# Helical minibinder replacements against ribosomal protein uL23

The surface the binder covers is a largely nonpolar patch of strands, loops and helices on large ribosomal subunit protein uL23 from Burkholderia cenocepacia. The starting design, a minibinder of 94 residues, meets it with its first two helices. All structures and binding effects here are computational predictions, with no experimental measurement behind them.

Target sequence: MSEIRKNDHRLMQVLLAPVISEKATLVADKNEQVVFEVAPDATKQEVKAAVELLFKVEVDSVNVLVQKGKQKRFGRSMGRRKDVKKAYVCLKPGQEINFEAEAK

Starting binder sequence: FEELYALIREAQTYLIWIIIKVVRYPDDEDLRRRFRRFRREYERLKREFRRIRRMPESEESRRLRRRLRRELRRLIREMKRVRAEVLAMEAAHQ

Folding the sequences together gives this model.
């Protein structure tokens, strides 16, 4: 049985990027949480499946929210950013992101 | 301690970014090879962090912490460079 099957094409499109922020890196005691930017139509179930498939970990919970585009100052001007869907993925205790599963 | 942990988290984040691209571009053997090298280095540095954390405070442990800090920053810098290369490649293909 293939490890990547009928829904795997979709699951490869669910995770867009990890969220890189100073606040996420400063939370010292919450090392089982990873934040992803995800496709706008991604569901909790899809995010869970994609993370478990890609990183071979058990996911405890997924919280999804849409970050609305805010007005943002660019020097003396104002603009509006696009909405971003984020997923806060909590791994089961003792689990770590595993990169060994990528090998063929 | 907290500084090193933050660097480990940052390194992990860039490694996650890179593996997402490795999966997206499965025919890019060079990218996959770079990812595997970064992964090995990251795991080595993480083991070193755990070892140093168990050491009693000493001049030796402080020296090892400073070395680990430099190595983590170097790894992060290298992964950032690869990220920039991938983003440039993507822009050229539109």
């Amino acid at each position: 049985m293939s490890e990547i099957r009928k829904n795997d094409h979709r699951l490869m499109q669910v995770l867009l990027a990890p969220v890189i922020s100073e606040k996420a890196t400063l939370v010292a005691d919450k090392n089982e949480q990873v934040v992803f930017e995800v496709a706008p139509d991604a569901t909790k179930q899809e995010v869970k499946a994609a993370v478990e498939l890609l990183f071979k970990v058990e996911v405890d919970s997924v919280n999804v929210l849409v970050q609305k585009g805010k007005q943002k100052r660019f020097g003396r001007s104002m603009g509006r950013r696009k909405d971003v869907k984020k997923a806060y993925v909590c791994l089961k205790p003792g689990q770590e992101i595993n990169f060994e599963a990528e090998a063929k | 301690f907290e500084e090193l942990y933050a660097l480990i988290r940052e390194a992990q984040t860039y490694l996650i970014w890179i593996i997402i691209k490795v999966v997206r571009y499965p025919d890019d053997e060079d990218l996959r090879r770079r990812f595997r090298r970064f992964r090995r280095e990251y795991e080595r540095l993480k083991r070193e962090f755990r070892r140093i954390r168990r050491m009693p405070e000493s001049e030796e442990s402080r020296r090892l912490r400073r070395r680990l800090r430099r190595e983590l920053r170097r790894l992060i810098r290298e992964m950032k460079r690869v990220r920039a290369e991938v983003l440039a490649m993507e822009a050229a293909h539109q």

Each candidate is made from and compared with the incumbent, the best design so far. Replacements are always in the binder.

## Tyrosine in place of Phe35

The variant with tyrosine in place of Phe35 is predicted to bind about as tightly as the starting design. On helix 2, the phenylalanine lies against target Phe99 and Glu102; tyrosine keeps only Phe99. Binder Tyr42 gains contact with that ring while binder Ile19 loses it, so the packing seems merely redistributed. Phe35 stays.

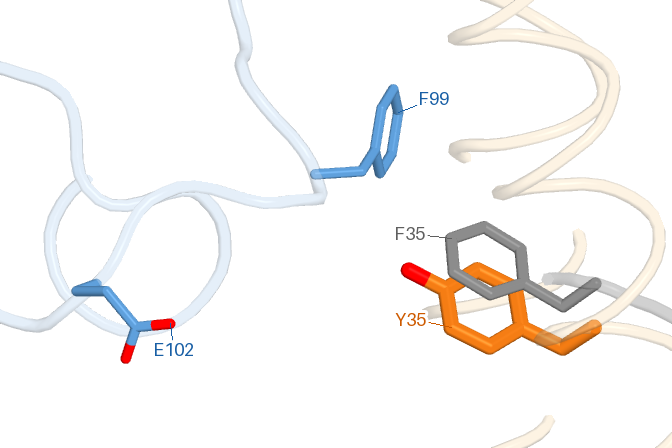
Tyrosine in place of Phe35 near target Phe99 and Glu102, with the old side chain gray, the new one orange and target residues blue. These views use one predicted model apiece and draw its polar contacts as dashes; the discussion ignores those that don't recur across predictions.

## Arginine in place of Gln12

Arginine in place of Gln12 leaves predicted binding where it was. This helix 1 side chain shifts from target Ile97 to Phe99, apparently an even trade of nonpolar neighbors, and the new charge finds no salt bridge. Gln12 stays.

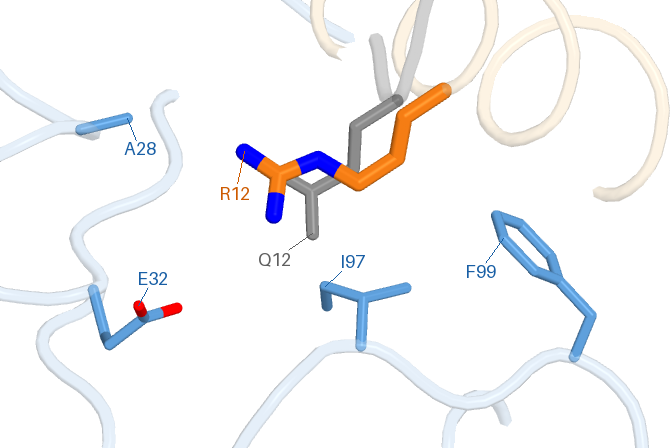
Arginine in place of Gln12, with target Ile97 and Phe99.

## Tyrosine in place of Lys46

With tyrosine in place of Lys46, the modelled association deteriorates sharply. The lysine, on helix 2, forms a salt bridge with target Glu96, and the variant cannot be placed reliably on the target. Loss of the charge pair is a plausible cause, as is the bulk of the ring. Lys46 stays.

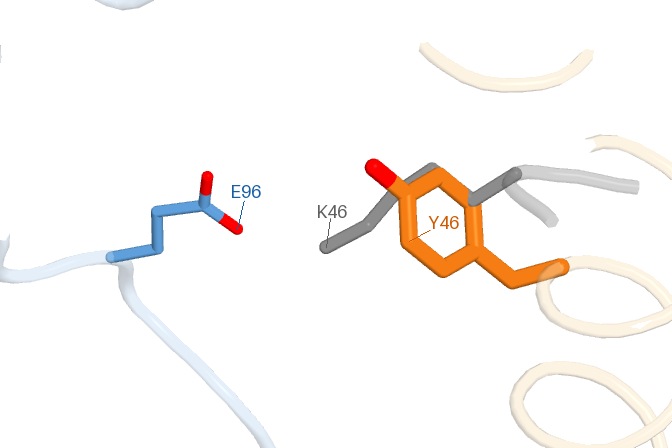
Tyrosine in place of Lys46, with target Glu96.

## Lysine in place of Arg9

Next is lysine in place of Arg9, and predicted affinity is maintained. The helix 1 arginine has no lasting target contact in this design. Lysine reaches target Thr25, and binder Tyr5 gains packing and a hydrogen bond with target Asp29, but these peripheral additions bring no evident benefit. Arg9 stays.

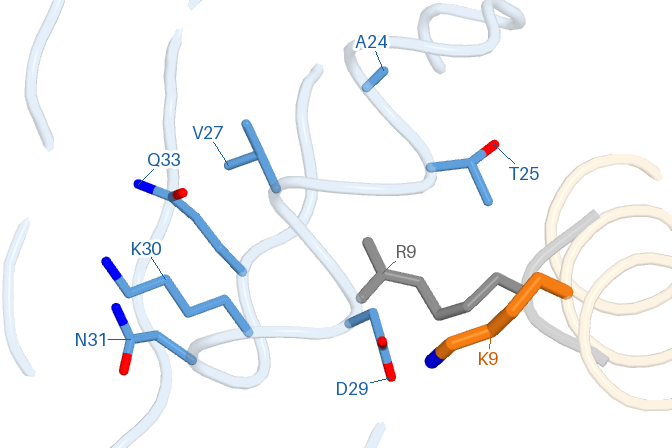
Lysine in place of Arg9, with target Thr25 and Asp29.

## Leucine in place of Thr13

For leucine in place of Thr13, computed affinity is far higher. The threonine, on helix 1, touches target Pro18 and Ile20. Leucine keeps only target Ile20, while binder Arg9 settles against target Thr25.

The gain probably comes from the quality of the fit. Leucine presents pure hydrocarbon to a nonpolar neighbor, has no hydroxyl to strip of water, and suits a helix better than threonine, which branches at its beta carbon. This candidate becomes the incumbent.

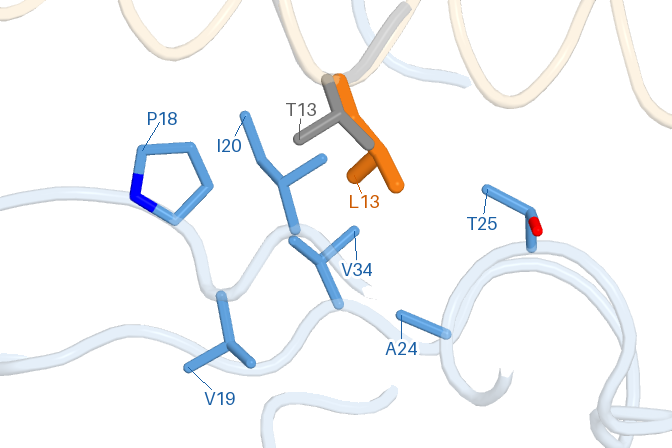
Leucine in place of Thr13, with target Pro18, Ile20 and Thr25.

## Isoleucine in place of Leu13

The variant with isoleucine in place of Leu13 is predicted to bind less tightly than the incumbent. Isoleucine touches target Pro18 and Thr25 as well as leucine's partner, target Ile20, so wider contact does not account for the result. Like threonine, it branches next to the backbone, which may fit this helical position poorly. Leu13 stays.

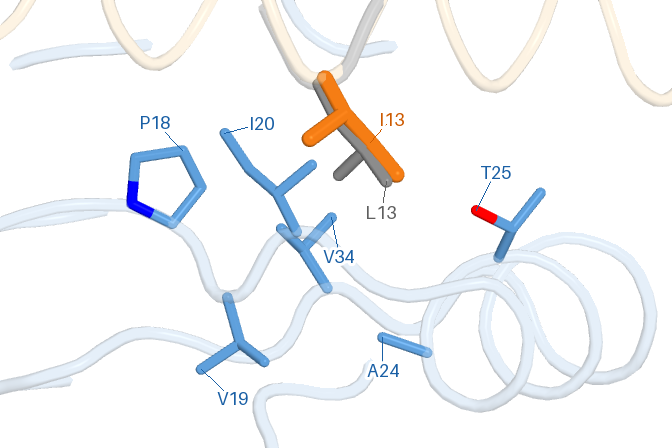
Isoleucine in place of Leu13, with target Pro18, Ile20 and Thr25.

## Methionine in place of Ile16 and Trp17, leucine in place of Arg83

Methionine in place of both Ile16 and Trp17, with leucine in place of Arg83, shifts predicted binding very unfavorably. On helix 1, Ile16 sits among target Pro18, Phe36, Phe55, Ile97 and Phe99; methionine keeps these and adds Val34. Met17 retains the tryptophan's partners, target Pro18 and Ile20, while helix 3 position 83 gives up a faint touch on target Ile20.

Binder Gln12 gains target Ile97, but binder Arg9 loses a hydrogen bond that the incumbent makes to the target Gln33 backbone, and binder Ile20 leaves target Phe36. Removing the broad tryptophan ring may matter, though no replacement is isolated. None is kept.

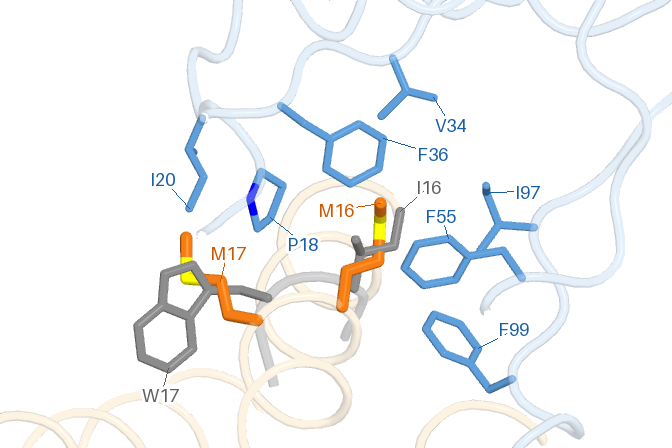
Methionine in place of Ile16 and Trp17, with target Pro18, Ile20, Phe36 and Phe55.

## Leucine in place of Glu10, methionine in place of Ile16, tyrosine in place of Phe35

With leucine in place of Glu10, methionine in place of Ile16 and tyrosine in place of Phe35, the modelled association seems to hold. On helix 1, Leu10 adds target Glu22 to the existing Thr25 contact, and Met16 exchanges target Pro18 for Val34. Tyr35 only grazes target Phe99, where phenylalanine packed.

Binder Ile20 gains target Phe55 and binder Tyr42 gains Phe99, while binder Ile19 loses Phe99 and Glu102. Binder Glu43 also comes near target Glu100, a like charge. Gains and losses may cancel, and the incumbent stands.

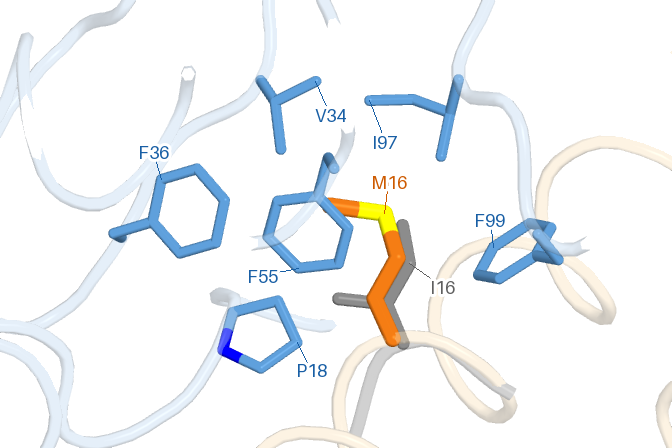
Methionine in place of Ile16, with target Pro18, Val34 and Phe36.

## Isoleucine in place of Leu15 and Arg83, tryptophan in place of Ile20

Isoleucine goes in place of both Leu15 and Arg83, and tryptophan in place of Ile20; predicted affinity worsens greatly. In the incumbent's helix 1, Leu15 rests on target Phe99 and Ile20 fits against target Leu15, Ala17 and Phe36; Arg83 is marginal. The variant yields no dependable complex. Tryptophan could overfill its site, but the other replacements may share the blame. All are dropped.

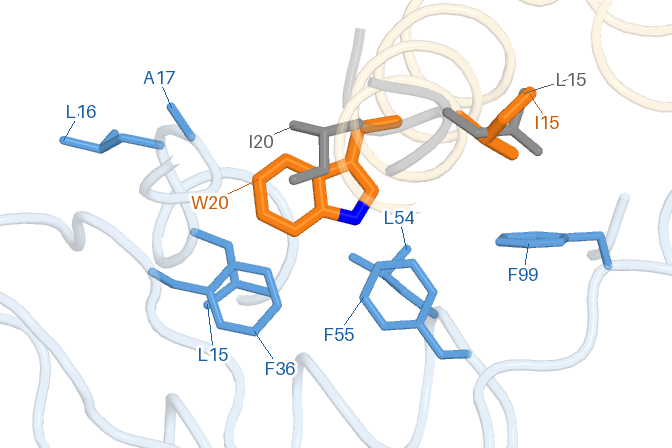
Tryptophan in place of Ile20 and isoleucine in place of Leu15, with target Ala17, Phe36 and Phe99.

## Tyrosine in place of Glu3 and Glu43, glycine in place of Ala6

For tyrosine in place of both Glu3 and Glu43, with glycine in place of Ala6, computed affinity is up. Early in helix 1, position 3 has no steady target partner before or after, and Gly6 exchanges alanine's packing on target Leu26 for a light touch on Thr25.

On helix 2, Glu43 hardly reaches target Phe99, whereas Tyr43 packs against it and hydrogen-bonds to its backbone; binder Tyr42 joins the packing. A ring with a hydroxyl suits a loop offering both nonpolar surface and backbone, and removing an acid near target Glu100 may help. That is a plausible account, but credit belongs to the set, which is carried forward as the incumbent.

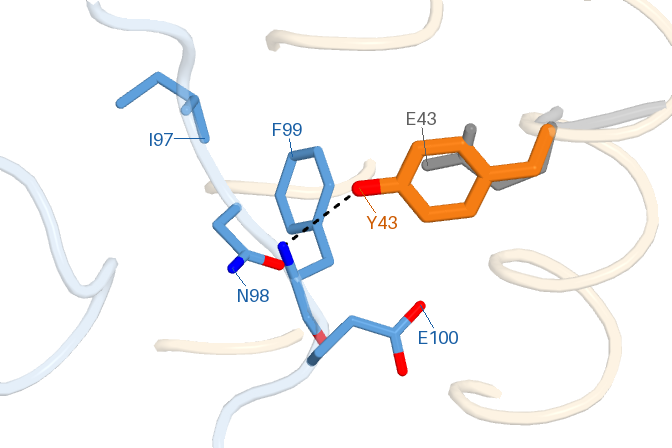
Tyrosine in place of Glu43, with target Phe99 and Glu100.

## Methionine in place of Gln12

The variant with methionine in place of Gln12 is expected to bind about as tightly as the incumbent. Glutamine now lies against target Phe99; methionine adds Ile97, and binder Ile20 picks up target Leu16. With arginine also tolerated earlier, position 12 seems to accept long, flexible side chains of varied polarity. Gln12 stays.

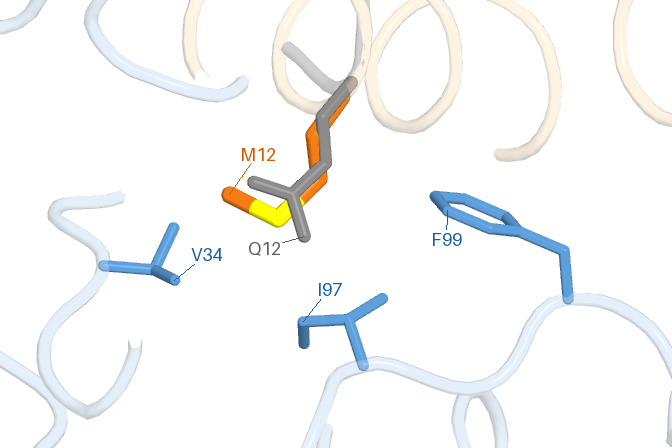
Methionine in place of Gln12, with target Ile97 and Phe99.

## Methionine in place of Ile16

Methionine in place of Ile16, on its own, leaves predicted binding essentially unchanged. It trades target Pro18 for Val34 and keeps Phe36, Phe55, Ile97 and Phe99, while binder Gln12 gains Ile97. Either side chain appears to fill this hydrophobic site. The earlier loss involving Met16 therefore more likely reflects Met17, Leu83 or the combination. Ile16 stays.

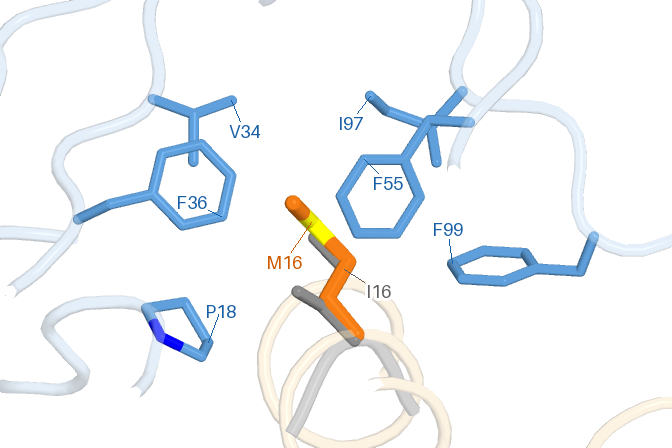
Methionine in place of Ile16, with target Val34, Phe36, Phe55, Ile97 and Phe99.

## Tyrosine in place of Arg9, isoleucine in place of Leu15, valine in place of Trp17

With tyrosine in place of Arg9, isoleucine in place of Leu15 and valine in place of Trp17, the modelled association deteriorates severely. No trustworthy binding position emerges. The replaced helix 1 residues supply the hydrogen bond to the target Gln33 backbone, packing on target Phe99, and cover for target Pro18 and Ile20, respectively. Any of these could matter, and the new beta-branched residues may also weaken the helix. The incumbent stands.

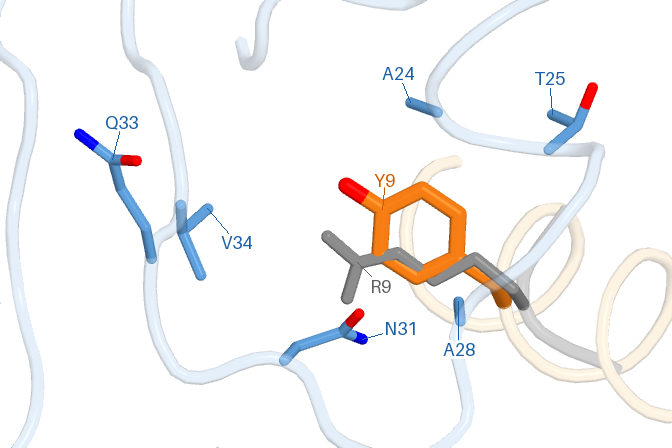
Tyrosine in place of Arg9, with target Thr25, Ala28 and Gln33.

## Methionine in place of Arg9, valine in place of Leu13, aspartate in place of Tyr43

This candidate has methionine in place of Arg9, valine in place of Leu13 and aspartate in place of Tyr43; predicted affinity is much worse. Met9 touches target Thr25 and Asp29, but its side chain cannot supply the hydrogen bond to Gln33. Val13 adds target Pro18 to Ile20, yet restores beta branching. Asp43 loses both tyrosine interactions with target Phe99, and binder Gln12 and Tyr42 leave that ring too. The causes cannot be separated, and nothing is kept.

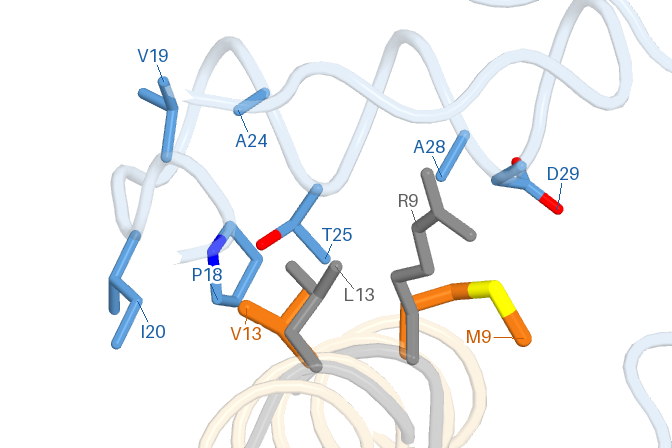
Valine in place of Leu13 and methionine in place of Arg9, with target Pro18, Ile20, Thr25 and Asp29.

## Tyrosine in place of Ile20, phenylalanine in place of Arg36, arginine in place of Lys46

For tyrosine in place of Ile20, phenylalanine in place of Arg36 and arginine in place of Lys46, computed affinity is far lower. The complex is too uncertain to assign new contacts. In the incumbent, helix 2 Arg36 merely brushes target Ala103 and Lys104, and Lys46 pairs with target Glu96. A ring at binder position 20 may crowd target Leu15, Ala17 and Phe36, though this is not tested alone. The set is dropped.

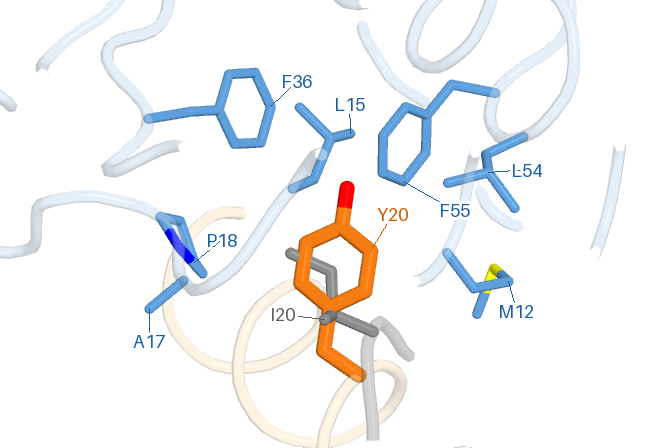
Tyrosine in place of Ile20, with target Leu15, Ala17 and Phe36.

## Arginine in place of Lys46

The variant with only arginine in place of Lys46 is predicted to bind about as tightly as the incumbent. The salt bridge to target Glu96 survives. Set beside the tyrosine result, this suggests that a long, positive side chain is what counts here. It also points the preceding loss toward Tyr20, Phe36 or their combination in the binder. Lys46 stays.

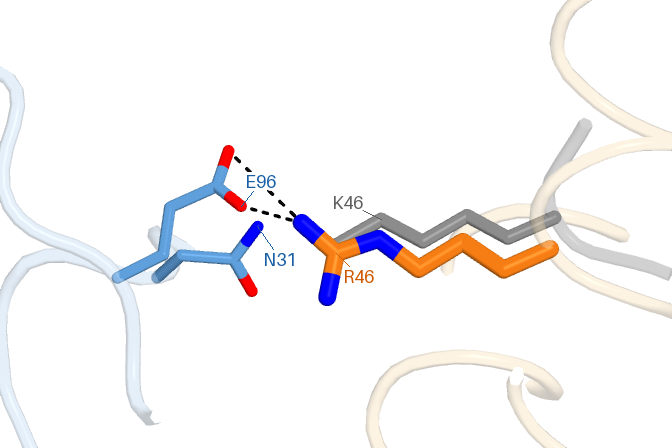
Arginine in place of Lys46, with target Asn31 and Glu96.

## Isoleucine in place of Arg9, valine in place of Leu13, phenylalanine in place of Leu15

Isoleucine in place of Arg9, valine in place of Leu13 and phenylalanine in place of Leu15 together shift predicted binding very unfavorably. The original residues engage the target's Gln33 backbone, Ile20 and Phe99, respectively; the variant finds no convincing placement. Losing a hydrogen-bond donor, adding beta branches to helix 1 and crowding target Phe99 are all possible causes. None is kept.

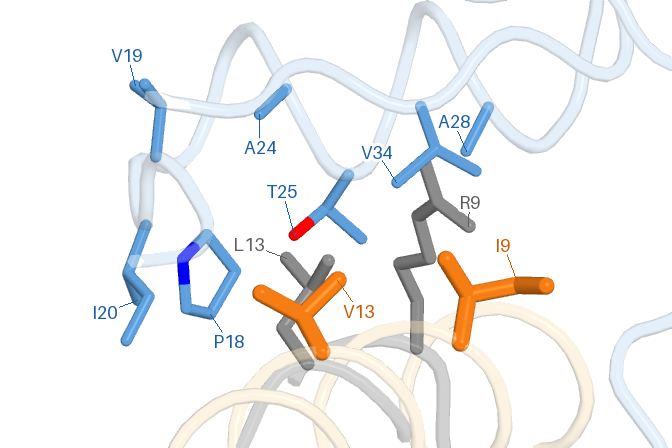
Valine in place of Leu13 and isoleucine in place of Arg9, with target Pro18, Ile20 and Thr25.

## Tryptophan in place of Ile19, phenylalanine in place of Ile20, leucine in place of Tyr42

With tryptophan in place of Ile19, phenylalanine in place of Ile20 and leucine in place of Tyr42, the modelled association deteriorates markedly. On helix 1, Trp19 adds target Leu54 to Phe55 and Phe99, and Phe20 keeps its site while spreading to target Leu16, Pro18 and Phe55.

However, helix 2 Leu42 loses the tyrosine's contact with target Phe99. Binder Gln12 and Tyr43 also stop packing there, Tyr43 gaining contact and a hydrogen bond with target Asn98, and binder Ile16 leaves target Phe36. The larger rings may prop the interface open, or Tyr42 may be missed. The incumbent stands.

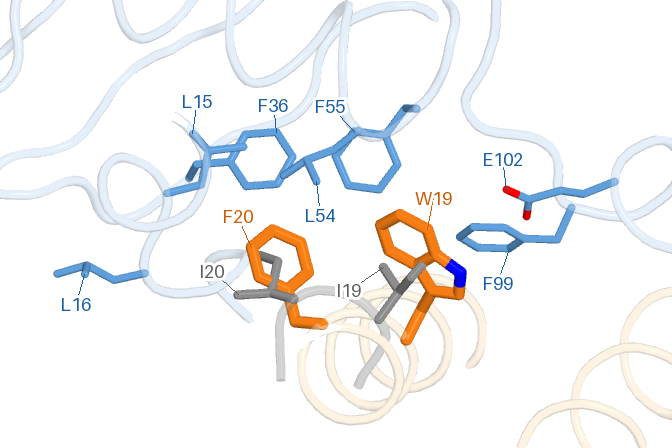
Phenylalanine in place of Ile20 and tryptophan in place of Ile19, with target Phe36, Leu54, Phe55 and Phe99.

## Methionine in place of Leu15, tyrosine in place of Trp17, leucine in place of Val23

Methionine goes in place of Leu15, tyrosine in place of Trp17 and leucine in place of Val23; predicted affinity is maintained. Along helix 1, Met15 still meets target Phe99, Tyr17 keeps target Pro18 while exchanging Ile20 for Ala17, and Leu23 moves from target Met12 to Leu54. Each preserves its aliphatic or aromatic character, which may explain the tolerance. The incumbent stands.

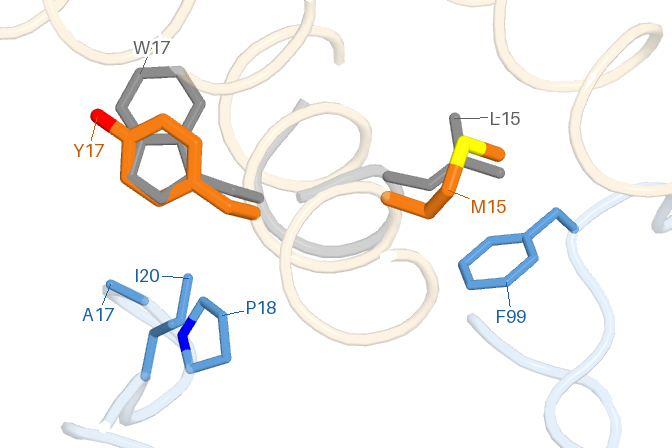
Tyrosine in place of Trp17 and methionine in place of Leu15, with target Ala17, Pro18, Ile20 and Phe99.

## The final design

The best design overall carries leucine in place of Thr13, tyrosine in place of Glu3 and Glu43, and glycine in place of Ala6. It is predicted to bind far better than the start, with a confidently modelled interface.

Final binder sequence: FEYLYGLIREAQLYLIWIIIKVVRYPDDEDLRRRFRRFRREYYRLKREFRRIRRMPESEESRRLRRRLRRELRRLIREMKRVRAEVLAMEAAHQ

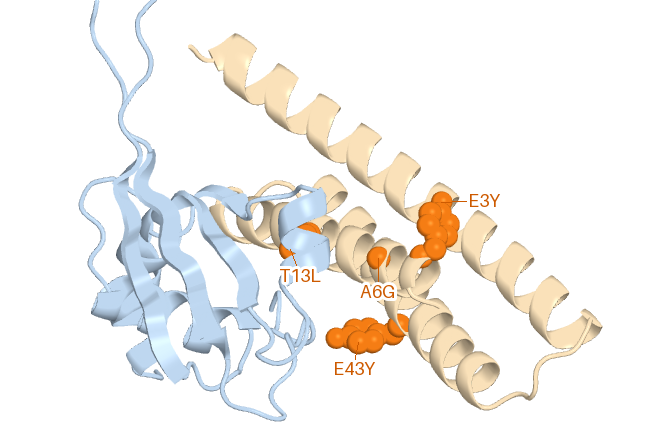
The whole final complex, with the target pale blue, the binder pale orange and side chains that differ from the start as orange spheres.

## What this target wants from a binder

The predictions favor a nonpolar helix face across target Pro18, Ile20, Phe36 and Phe55. Binder position 13 does best with leucine, ahead of beta-branched threonine or isoleucine. Position 16 takes isoleucine or methionine, and position 17 fares best in designs that keep an aromatic ring. Isoleucines at 19 and 20 are the safer choice, since every candidate with a ring at 20 scores far worse in predicted binding, although always alongside other replacements.

Around target Phe99, the models favor leucine or methionine at binder position 15, aromatic residues at 35, 42 and 43, and backbone hydrogen bonds from binder Arg39 and Tyr43. At the edges, they favor lysine or arginine at position 46 opposite target Glu96, and retain binder Arg9 by the target Gln33 backbone, while position 12 is permissive. They argue against losing that salt bridge, thinning the packing around target Phe99, and enlarging side chains merely to touch more of the target.